# Shaping a minibinder against a PilZ domain protein

The target is a PilZ domain-containing protein from Desulfobacterales, possibly just one domain of it.

Target sequence: MEKNKRRFTRIPFKVGARIDIKDQSYTVNEIFNLSIGGCLLPVSEKLKTGIKCLVRITLSEINDNIGVWVEGEVVRSENNLTAVKFTKIDPDSLFHLQNIIRYNAPDSIAIEEEIESHPGII

Starting design, a 92-residue helical minibinder: HEEEEEEEKEEEEEAERRFRRLKRKLEDLLERLRTGNFSGEEYKEADEEFKEYFMDYMELHVLHRGDPRIKELRDIAKEIQAALRAILRAQQ

Folding the sequences together gives this model.
Amino acid sequence: MEKNKRRFTRIPFKVGARIDIKDQSYTVNEIFNLSIGGCLLPVSEKLKTGIKCLVRITLSEINDNIGVWVEGEVVRSENNLTAVKFTKIDPDSLFHLQNIIRYNAPDSIAIEEEIESHPGII
Amino acid sequence: HEEEEEEEKEEEEEAERRFRRLKRKLEDLLERLRTGNFSGEEYKEADEEFKEYFMDYMELHVLHRGDPRIKELRDIAKEIQAALRAILRAQQ
């Protein structure tokens, strides 16, 4: 049996994301792993580790103006996947992100503990 | 045209009704959370009720971006979330 350390959290709803780096934008239709601390995006371009970025997580398939903006940093980009750690988020967007995760996670108790250990990225 | 003005007035009246209705639902839920005893099943029911209201709030947020009534709703929703979290912790 594989050890219980998960590399990717399943995301139960279909949302898109956009990642902005300088004057380049990449849009994806799926987020493989979304947590309070980061996400994994299927971006085909190889991005430089350590680059600051702005991630918009779209909250509604019907209205893609509903979104959460999070500042992050690319921590890995390989195999057409880019891992971003979140570094800054405004308080209102944090509230929105927390609830999106809470209501789409398979284990609400583990999520509540994760939220408490990361009460605000800023 | 007077028809356009009548339509705008009806839209604003509908928006006000939606804001007021959601505010009442949020305030009622918050009061119940602060004064009631919640078991695991009652917690799950309240959490599902809040999930529904949170989705309504997000829709209003998009439709009425910048409206001060949005912040009012968000503040109540934050209190509900804190109350739900406290109830969950008390069951551990």
């Amino acid at each position: 049996m594989e050890k219980n350390k998960r590399r990717f959290t399943r995301i139960p709803f279909k949302v898109g994301a956009r990642i902005d780096i300088k004057d380049q934008s990449y849009t994806v239709n799926e987020i493989f792993n979304l947590s309070i601390g980061g996400c994994l995006l299927p971006v085909s371009e190889k991005l430089k580790t350590g680059i600051k970025c702005l991630v918009r997580i779209t909250l509604s398939e019907i209205n893609d103006n509903i979104g959460v903006w999070v500042e992050g940093e690319v921590v890995r980009s390989e195999n057409n996947l880019t891992a971003v750690k979140f570094t800054k988020i405004d308080p209102d967007s944090l509230f929105h992100l927390q609830n999106i995760i809470r209501y789409n996670a398979p284990d609400s108790i583990a999520i509540e503990e994760e939220i408490e250990s990361h009460p605000g990225i800023i | 045209h007077e028809e356009e003005e009548e339509e705008e007035k009806e839209e604003e009246e509908e928006a006000e009704r939606r804001f007021r209705r959601l505010k009442r639902k949020l305030e009622d839920l918050l009061e119940r959370l602060r004064t009631g005893n919640f078991s695991g099943e009652e917690y799950k029911e309240a959490d599902e009720e809040f999930k529904e209201y949170f989705m309504d709030y997000m829709e209003l947020h998009v439709l009425h971006r910048g409206d001060p009534r949005i912040k009012e709703l968000r503040d109540i929703a934050k209190e509900i979330q804190a109350a739900l979290r406290a109830i969950l912790r008390a069951q551990q």

The site combines a helical face carrying target D92, F95, H96, N99, R102 and Y103, a further helical stretch with target I109, E112 and E116, and neighbouring strands and loops. The binder approaches with helices 2 and 3.

Every structure and outcome here reflects how a computer model sees the interface; none was measured at the bench. Each step mutates the reference, meaning the best design so far. Residues belong to the binder unless marked as the target's.

## Step 1: F50T+Q81M

Q: F50 on helix 2 rests against target Y103, while Q81 on helix 3 hydrogen-bonds to target N99 and touches target R102. Is F50T+Q81M predicted to help or hurt?

A: Hurt. The variant cannot be placed with confidence, and the starting design stays. Losing an aromatic ring, a hydrogen-bonding amide or both could be responsible.

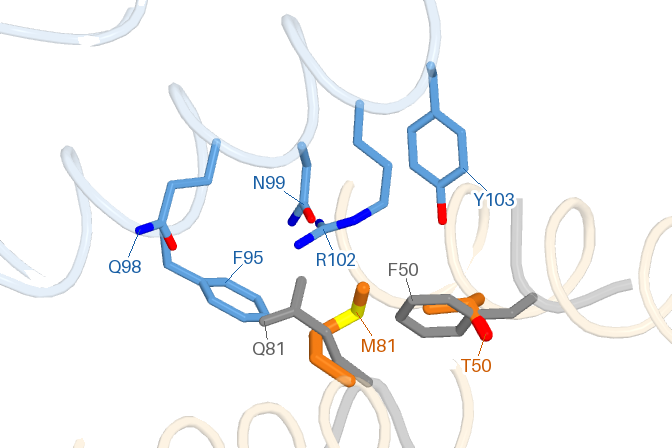
Q81M and F50T, with old side chains gray and new ones orange, near target N99, R102 and Y103 in blue. These views use one predicted model apiece and draw its polar contacts as dashes; the text follows the consensus of the predictions, so the two can differ.

## Step 2: H1S+E52D+M55L+Q81N

Q: H1 at the chain's start and E52 and M55 on helix 2 have no lasting contacts; Q81 meets target N99 and R102. Should we expect H1S+E52D+M55L+Q81N to improve or worsen binding?

A: The prediction improves, and this becomes the reference. D52 forms a salt bridge with target R10, L55 lies against target F13, and N81 keeps the bond to target N99. The added charge pair and hydrophobic contact plausibly help, though no mutation is tested alone.

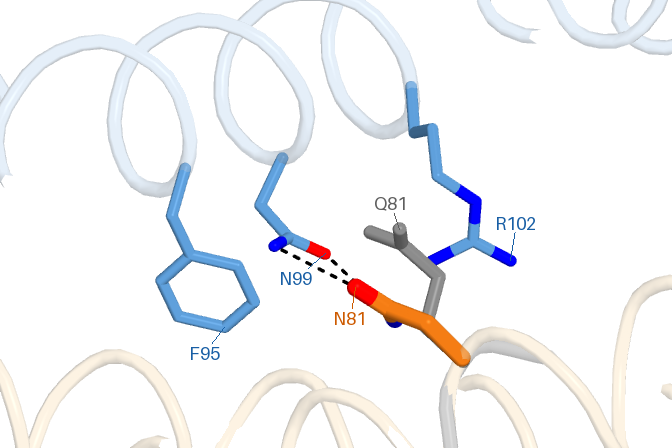
Q81N beside target F95, N99 and R102, with the old binder overlaid on the new pose.

## Step 3: F50W+Y57F+H61E+R89H

Q: F50 touches target Y103, Y57 and H61 on helix 2 meet target H96, and R89 on helix 3 pairs with target E116. Is F50W+Y57F+H61E+R89H a stronger predicted binder?

A: No, it is computed to be far weaker, with no reliable pose. Phenylalanine cannot make Y57's hydrogen bond to target H96, but the bulkier W50 or the altered charges could equally matter.

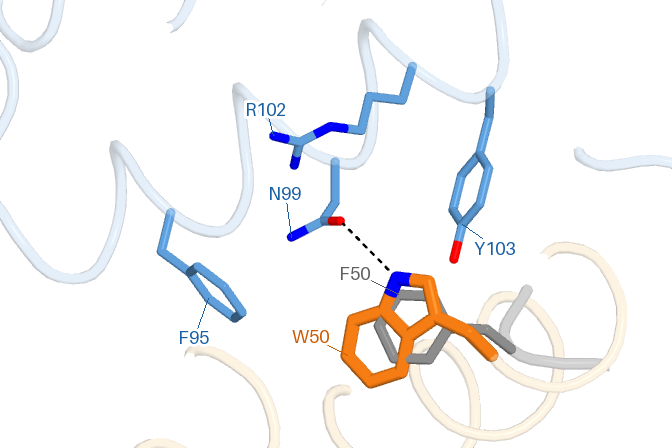
F50W near target N99, R102 and Y103.

## Step 4: K51R+F54M

Q: On helix 2, K51 lies against target F13 and Y103, and F54 against target H96 and N99. Does K51R+F54M help or hurt in the model?

A: It hurts badly, leaving the placement uncertain. Charge and hydrophobic character are retained, which suggests that side-chain shape matters here.

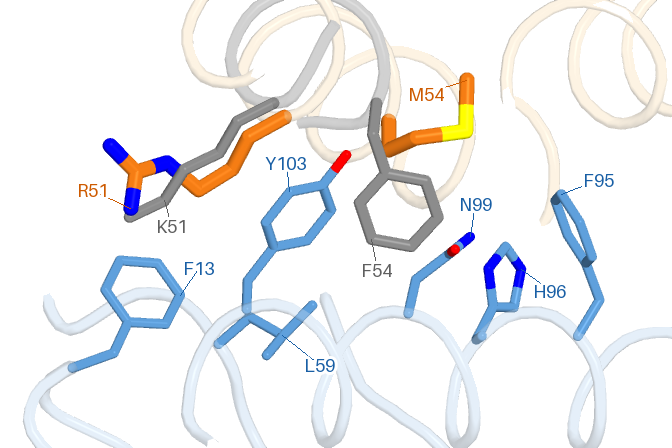
F54M and K51R among target F13, H96, N99 and Y103.

## Step 5: F50L+R89K

Q: F50 contacts target Y103, and R89 makes a salt bridge with target E116. Can you tell whether F50L+R89K improves or worsens predicted binding?

A: It worsens it. L50 only grazes target Y103, and K89 loses the bridge. The binder shifts and D47 pairs with target R10, apparently too little to make up for the shorter side chains.

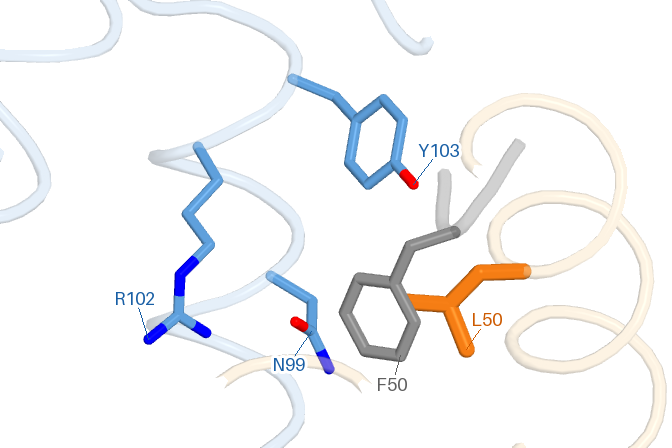
F50L beside target N99, R102 and Y103.

## Step 6: D56I+R85L

Q: D56 on helix 2 has no regular partner, while R85 on helix 3 forms salt bridges with target E112 and E116. Is D56I+R85L expected to bind more strongly?

A: Yes, far more strongly in the prediction, and both mutations enter the reference. L85 rests on target E112, and I56 makes no lasting contact. The pose shifts: Y43 reaches target F8, E48 meets target I11, and K51 bonds to that residue's backbone, while Y57 loses its bond to target H96. The gain may come from this seating against the target's N-terminal loop, but neither mutation can claim it alone.

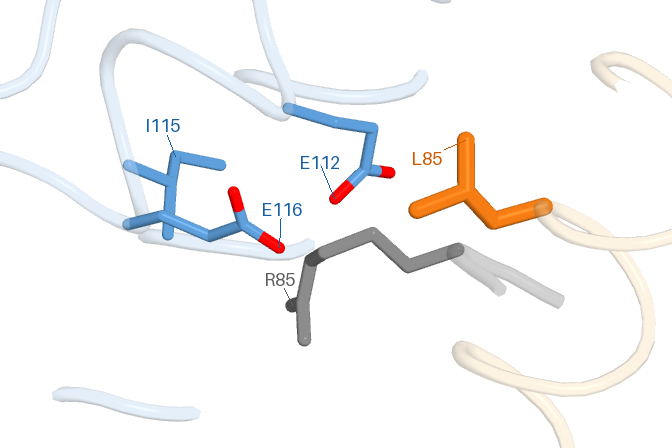
R85L near target E112, I115 and E116.

## Step 7: D47Y+Y57S+K78Y+N81A

Q: D47 on helix 2 hydrogen-bonds to target Y103, and N81 to target N99 and R102. Y57 and helix 3's K78 both touch target F95. Does D47Y+Y57S+K78Y+N81A help or hurt the prediction?

A: It hurts greatly, and no trustworthy pose emerges. Changing two hydrogen-bonding residues while removing Y57's ring probably costs too much.

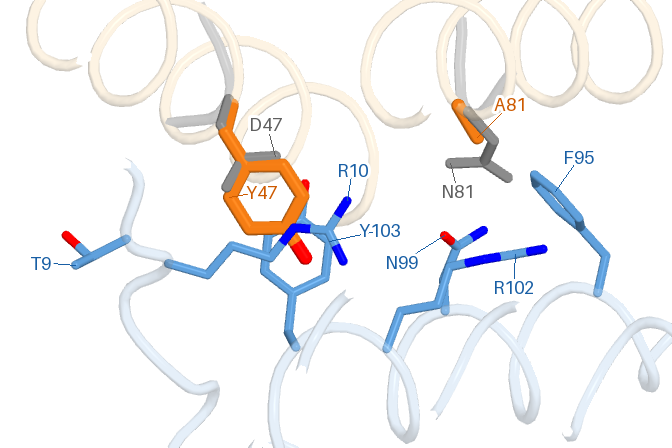
D47Y and N81A, overlaid on the earlier pose, near target R10, N99, R102 and Y103.

## Step 8: E59I+I70V

Q: E59 on helix 2 touches target I66; I70 on helix 3 has no persistent contact. Does E59I+I70V improve or worsen modelled binding?

A: It worsens it sharply. I59 still touches target I66, a seemingly good hydrophobic match, so local contacts do not explain the result. The binder moves, however, and Y43, E48 and K51 lose the loop contacts gained in step 6.

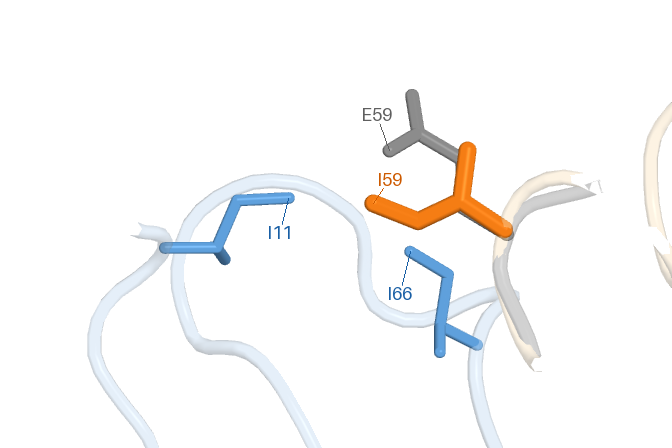
E59I near target I11 and I66, with the old binder overlaid on the new pose.

## Step 9: D47L+K51W+R74Q+L88V

Q: D47 bonds to target Y103, and K51 to the backbone of target I11 and P12. On helix 3, R74 touches target F95, and L88 target F8 and I109. Is D47L+K51W+R74Q+L88V a stronger binder in the model?

A: No, it is predicted to be weaker. In a shifted pose, L47 and W51 contact target Y103 without the old hydrogen bonds, and V88 loses target F8. Q74 gains a bond to target D92, which seems not to offset the looser hold on the loop.

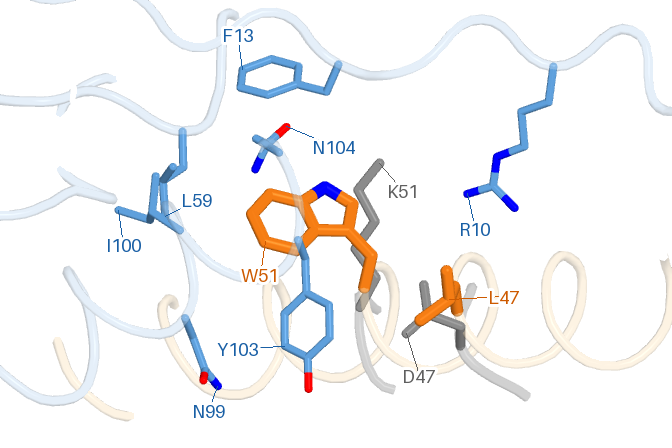
K51W and D47L among target F13, I100 and Y103.

## Step 10: R74K+Q91N

Q: R74 leans on target F95, and Q91, at the end of helix 3, on target F8. Is R74K+Q91N computed to help or hurt?

A: Hurt, by a wide margin. There is no dependable pose to interpret. Both mutations are conservative, but both shorten a side chain, so reach may matter.

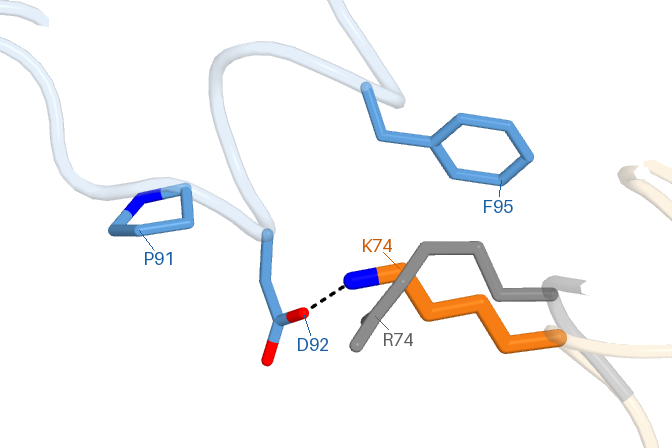
R74K near target P91, D92 and F95.

## Step 11: R32Y+R74K

Q: R32 on helix 1 has no stable contact with the target, and R74 touches target F95. Can you say whether R32Y+R74K improves or worsens predicted binding?

A: It worsens it greatly. K74 keeps target F95 and adds a salt bridge to target D92, but the binder shifts, parting Y43 from target F8 and D47 from target Y103. R74K, shared with step 10, is a suspect, though it is not isolated.

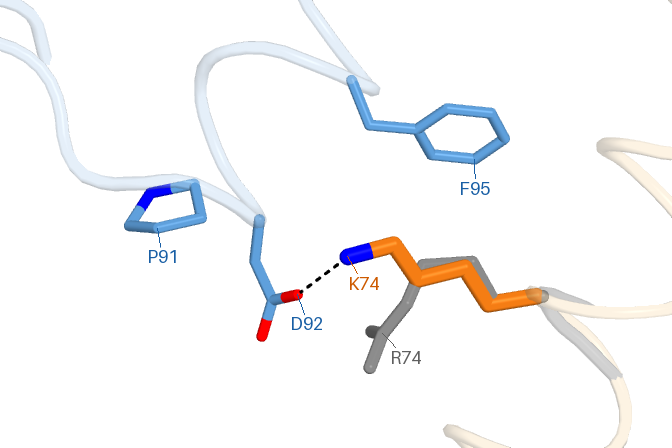
R74K beside target D92 and F95, with the old binder overlaid on the new pose.

## Step 12: N81F+L88W

Q: N81 bonds to target N99 and R102, and L88 sits against target F8 and I109. Is N81F+L88W predicted to be a stronger binder?

A: No, it is modelled as much weaker. F81 spreads over target F95, Q98, N99 and R102 but cannot replace the hydrogen bonds, and W88 finds no steady partner in the altered pose. Extra bulk appears a poor substitute for fit.

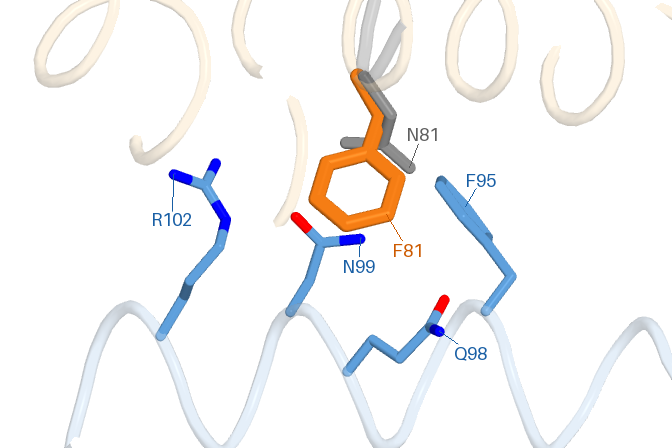
N81F among target F95, Q98, N99 and R102, with the old binder overlaid on the new pose.

## Step 13: F54Y+Y57F+L88F+Q91M

Q: F54 nestles among target F13, F95, H96 and N99. Y57 touches target F95 and H96, and L88 and Q91 share target F8. Does F54Y+Y57F+L88F+Q91M help or hurt computed binding?

A: It hurts severely, and the model settles on no clear pose. A hydroxyl in the crowded surroundings of position 54 is one possible cause among several.

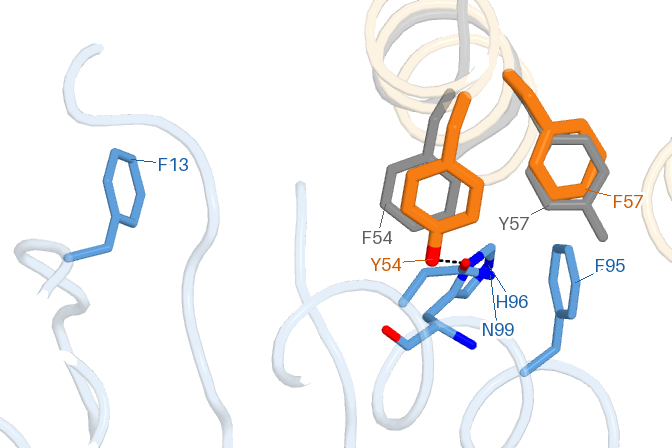
F54Y and Y57F near target F13, F95, H96 and N99.

## Step 14: H61Y+R74K

Q: H61 touches target D92 and hydrogen-bonds to target H96; R74 meets target F95. Does H61Y+R74K improve or worsen the prediction?

A: It worsens it. Y61 bonds to target D92 instead, and K74 pairs with the same aspartate. As in step 11, the pose moves and Y43 and D47 lose their partners, so gains at one end may come at the other's expense.

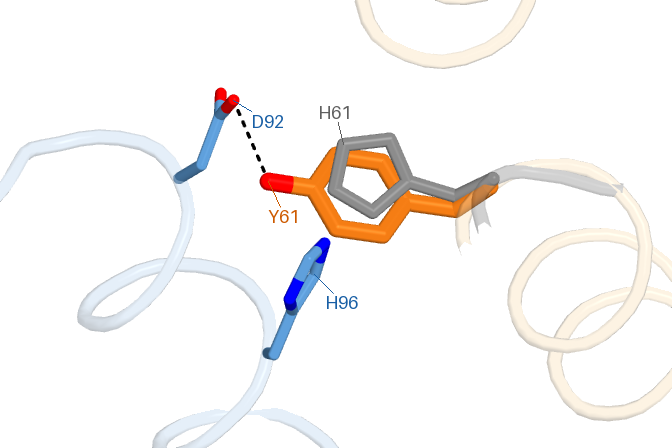
H61Y beside target D92 and H96, with the old binder overlaid on the new pose.

## Step 15: H61Y+L85F

Q: H61 bonds to target H96, and L85 rests on target E112. Should H61Y+L85F be a stronger binder, according to the model?

A: No, its predicted binding is far weaker. Y61 touches target H96 without the bond, and F85 extends to target E116. The larger rings may force the accompanying shift, which separates Y43 and E48 from the target's loop.

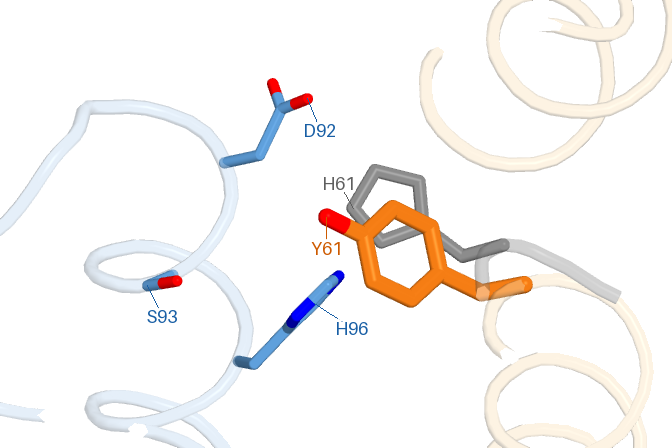
H61Y near target D92, S93 and H96.

## Step 16: H61Y+Q91L

Q: H61 contacts target D92 and H96, and Q91 contacts target F8. Is H61Y+Q91L expected to help or hurt?

A: Hurt, and heavily. Y61 retains only packing against target H96, L91 has no lasting contact, and the binder slides out of the loop contacts from step 6. Either mutation could contribute.

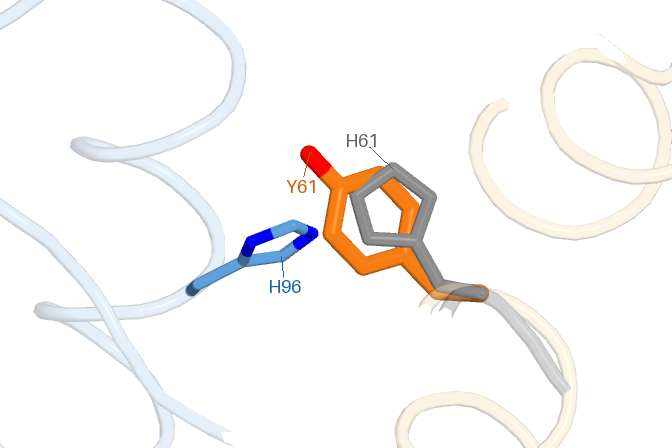
H61Y beside target H96, with the old binder overlaid on the new pose.

## Step 17: E48M+L85I+L88A+Q92I

Q: E48 on helix 2 touches target I11, L85 touches target E112, and both L88 and the terminal Q92 reach target I109. Does E48M+L85I+L88A+Q92I improve or worsen modelled binding?

A: It worsens it drastically. The pose changes, and M48 finds target R7 and F8, but I85, A88 and I92 all disengage. Releasing the end of helix 3 is a likely cost.

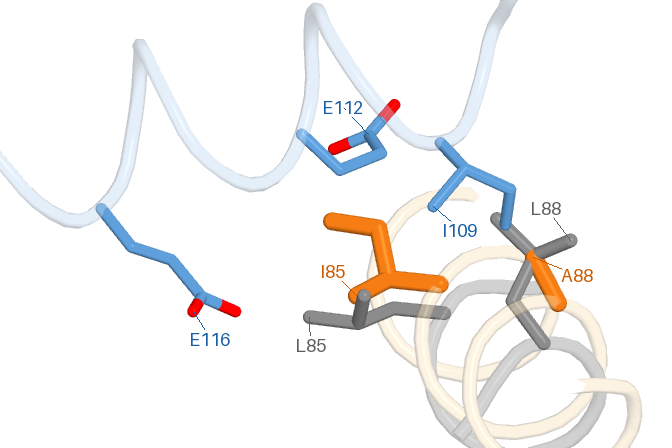
L88A and L85I near target I109, E112 and E116, with the old binder overlaid on the new pose.

## Step 18: K44G+F54N

Q: K44 on helix 2 lies against target I11, and F54 among target F13, F95, H96 and N99. Is K44G+F54N a stronger predicted binder?

A: No, it is computed to be weaker. The binder shifts, G44 loses contact, and N54 merely brushes target F95, N99 and Y103. A small polar residue probably fills this aromatic patch poorly, and glycine may also loosen the helix.

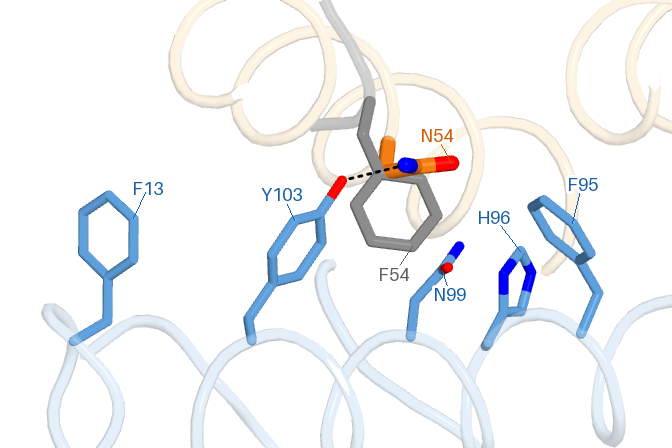
F54N among target F13, F95, H96, N99 and Y103.

## Step 19: G40S+D47R+H61Y+N81D

Q: G40 on helix 2 skims target R6, R7 and F8. D47 bonds to target Y103, H61 to target H96, and N81 to target N99 and R102. Does G40S+D47R+H61Y+N81D help or hurt predicted binding?

A: Neither; it looks neutral, and the reference stays. S40 makes no regular contact, R47 bonds to the backbone of target R102 and A105, Y61 bonds to target D92, and D81 forms a salt bridge with target R102. These gains may balance the loss of step 6's loop contacts.

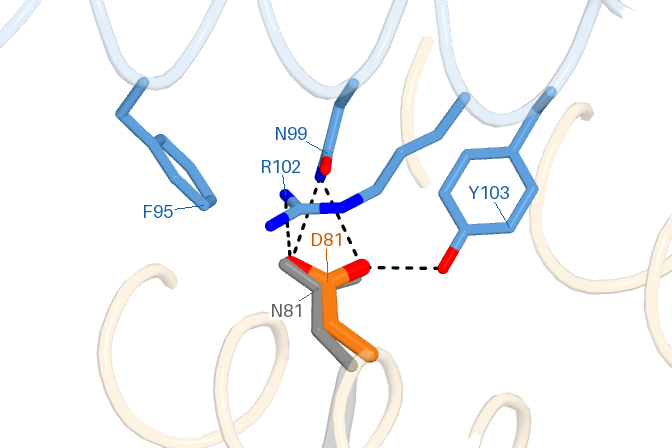
N81D near target N99, R102 and Y103.

## What this target wants

The best design comes from step 6. It carries H1S+E52D+M55L+D56I+Q81N+R85L and is predicted to bind far better than the start, with a confidently modelled interface.

Final sequence: SEEEEEEEKEEEEEAERRFRRLKRKLEDLLERLRTGNFSGEEYKEADEEFKDYFLIYMELHVLHRGDPRIKELRDIAKEINAALLAILRAQQ

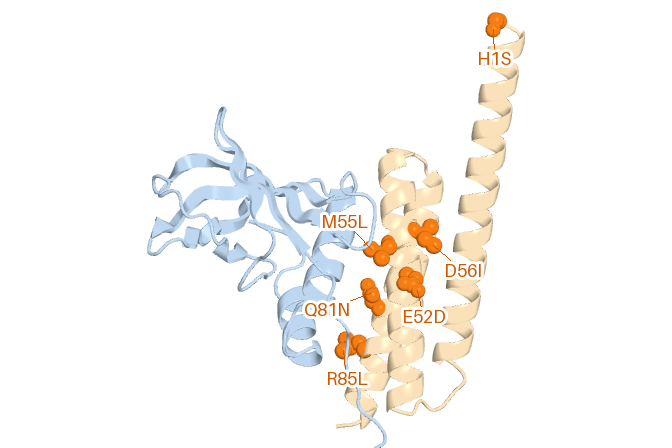
The final complex, with the target pale blue, the binder pale orange and side chains that differ from the start as orange spheres.

Because the mutations come in groups, preferences at single positions are inferences. At the centre, the predictions favor hydrophobic and aromatic side chains on helix 2: F54, L55, Y57 and M58 cover target F13, L59, F95 and H96. Around them they favor hydrogen bonds, from D47 to target Y103, K51 to the target's loop backbone, H61 to target H96, and N81 to target N99 and R102. A different polar set, including R47, Y61 and D81, fares about as well.

On helix 3, the predictions favor R74 against target F95, medium-sized leucines at 85 and 88 against target E112 and I109, and Q91 joining Y43 and L88 around target F8. Contacts with target F8 and I11 are lost in many poorer variants, although step 19 suggests that other contacts can compensate.

The predictions disfavor combinations that replace F50 or F54, put aromatic rings at 81, 85 or 88, or shorten 74, 88 or 91. They also give little reason to chase salt bridges for their own sake: the largest modelled gain among these designs gives up those of R85, and variants that add one through K74 fall behind.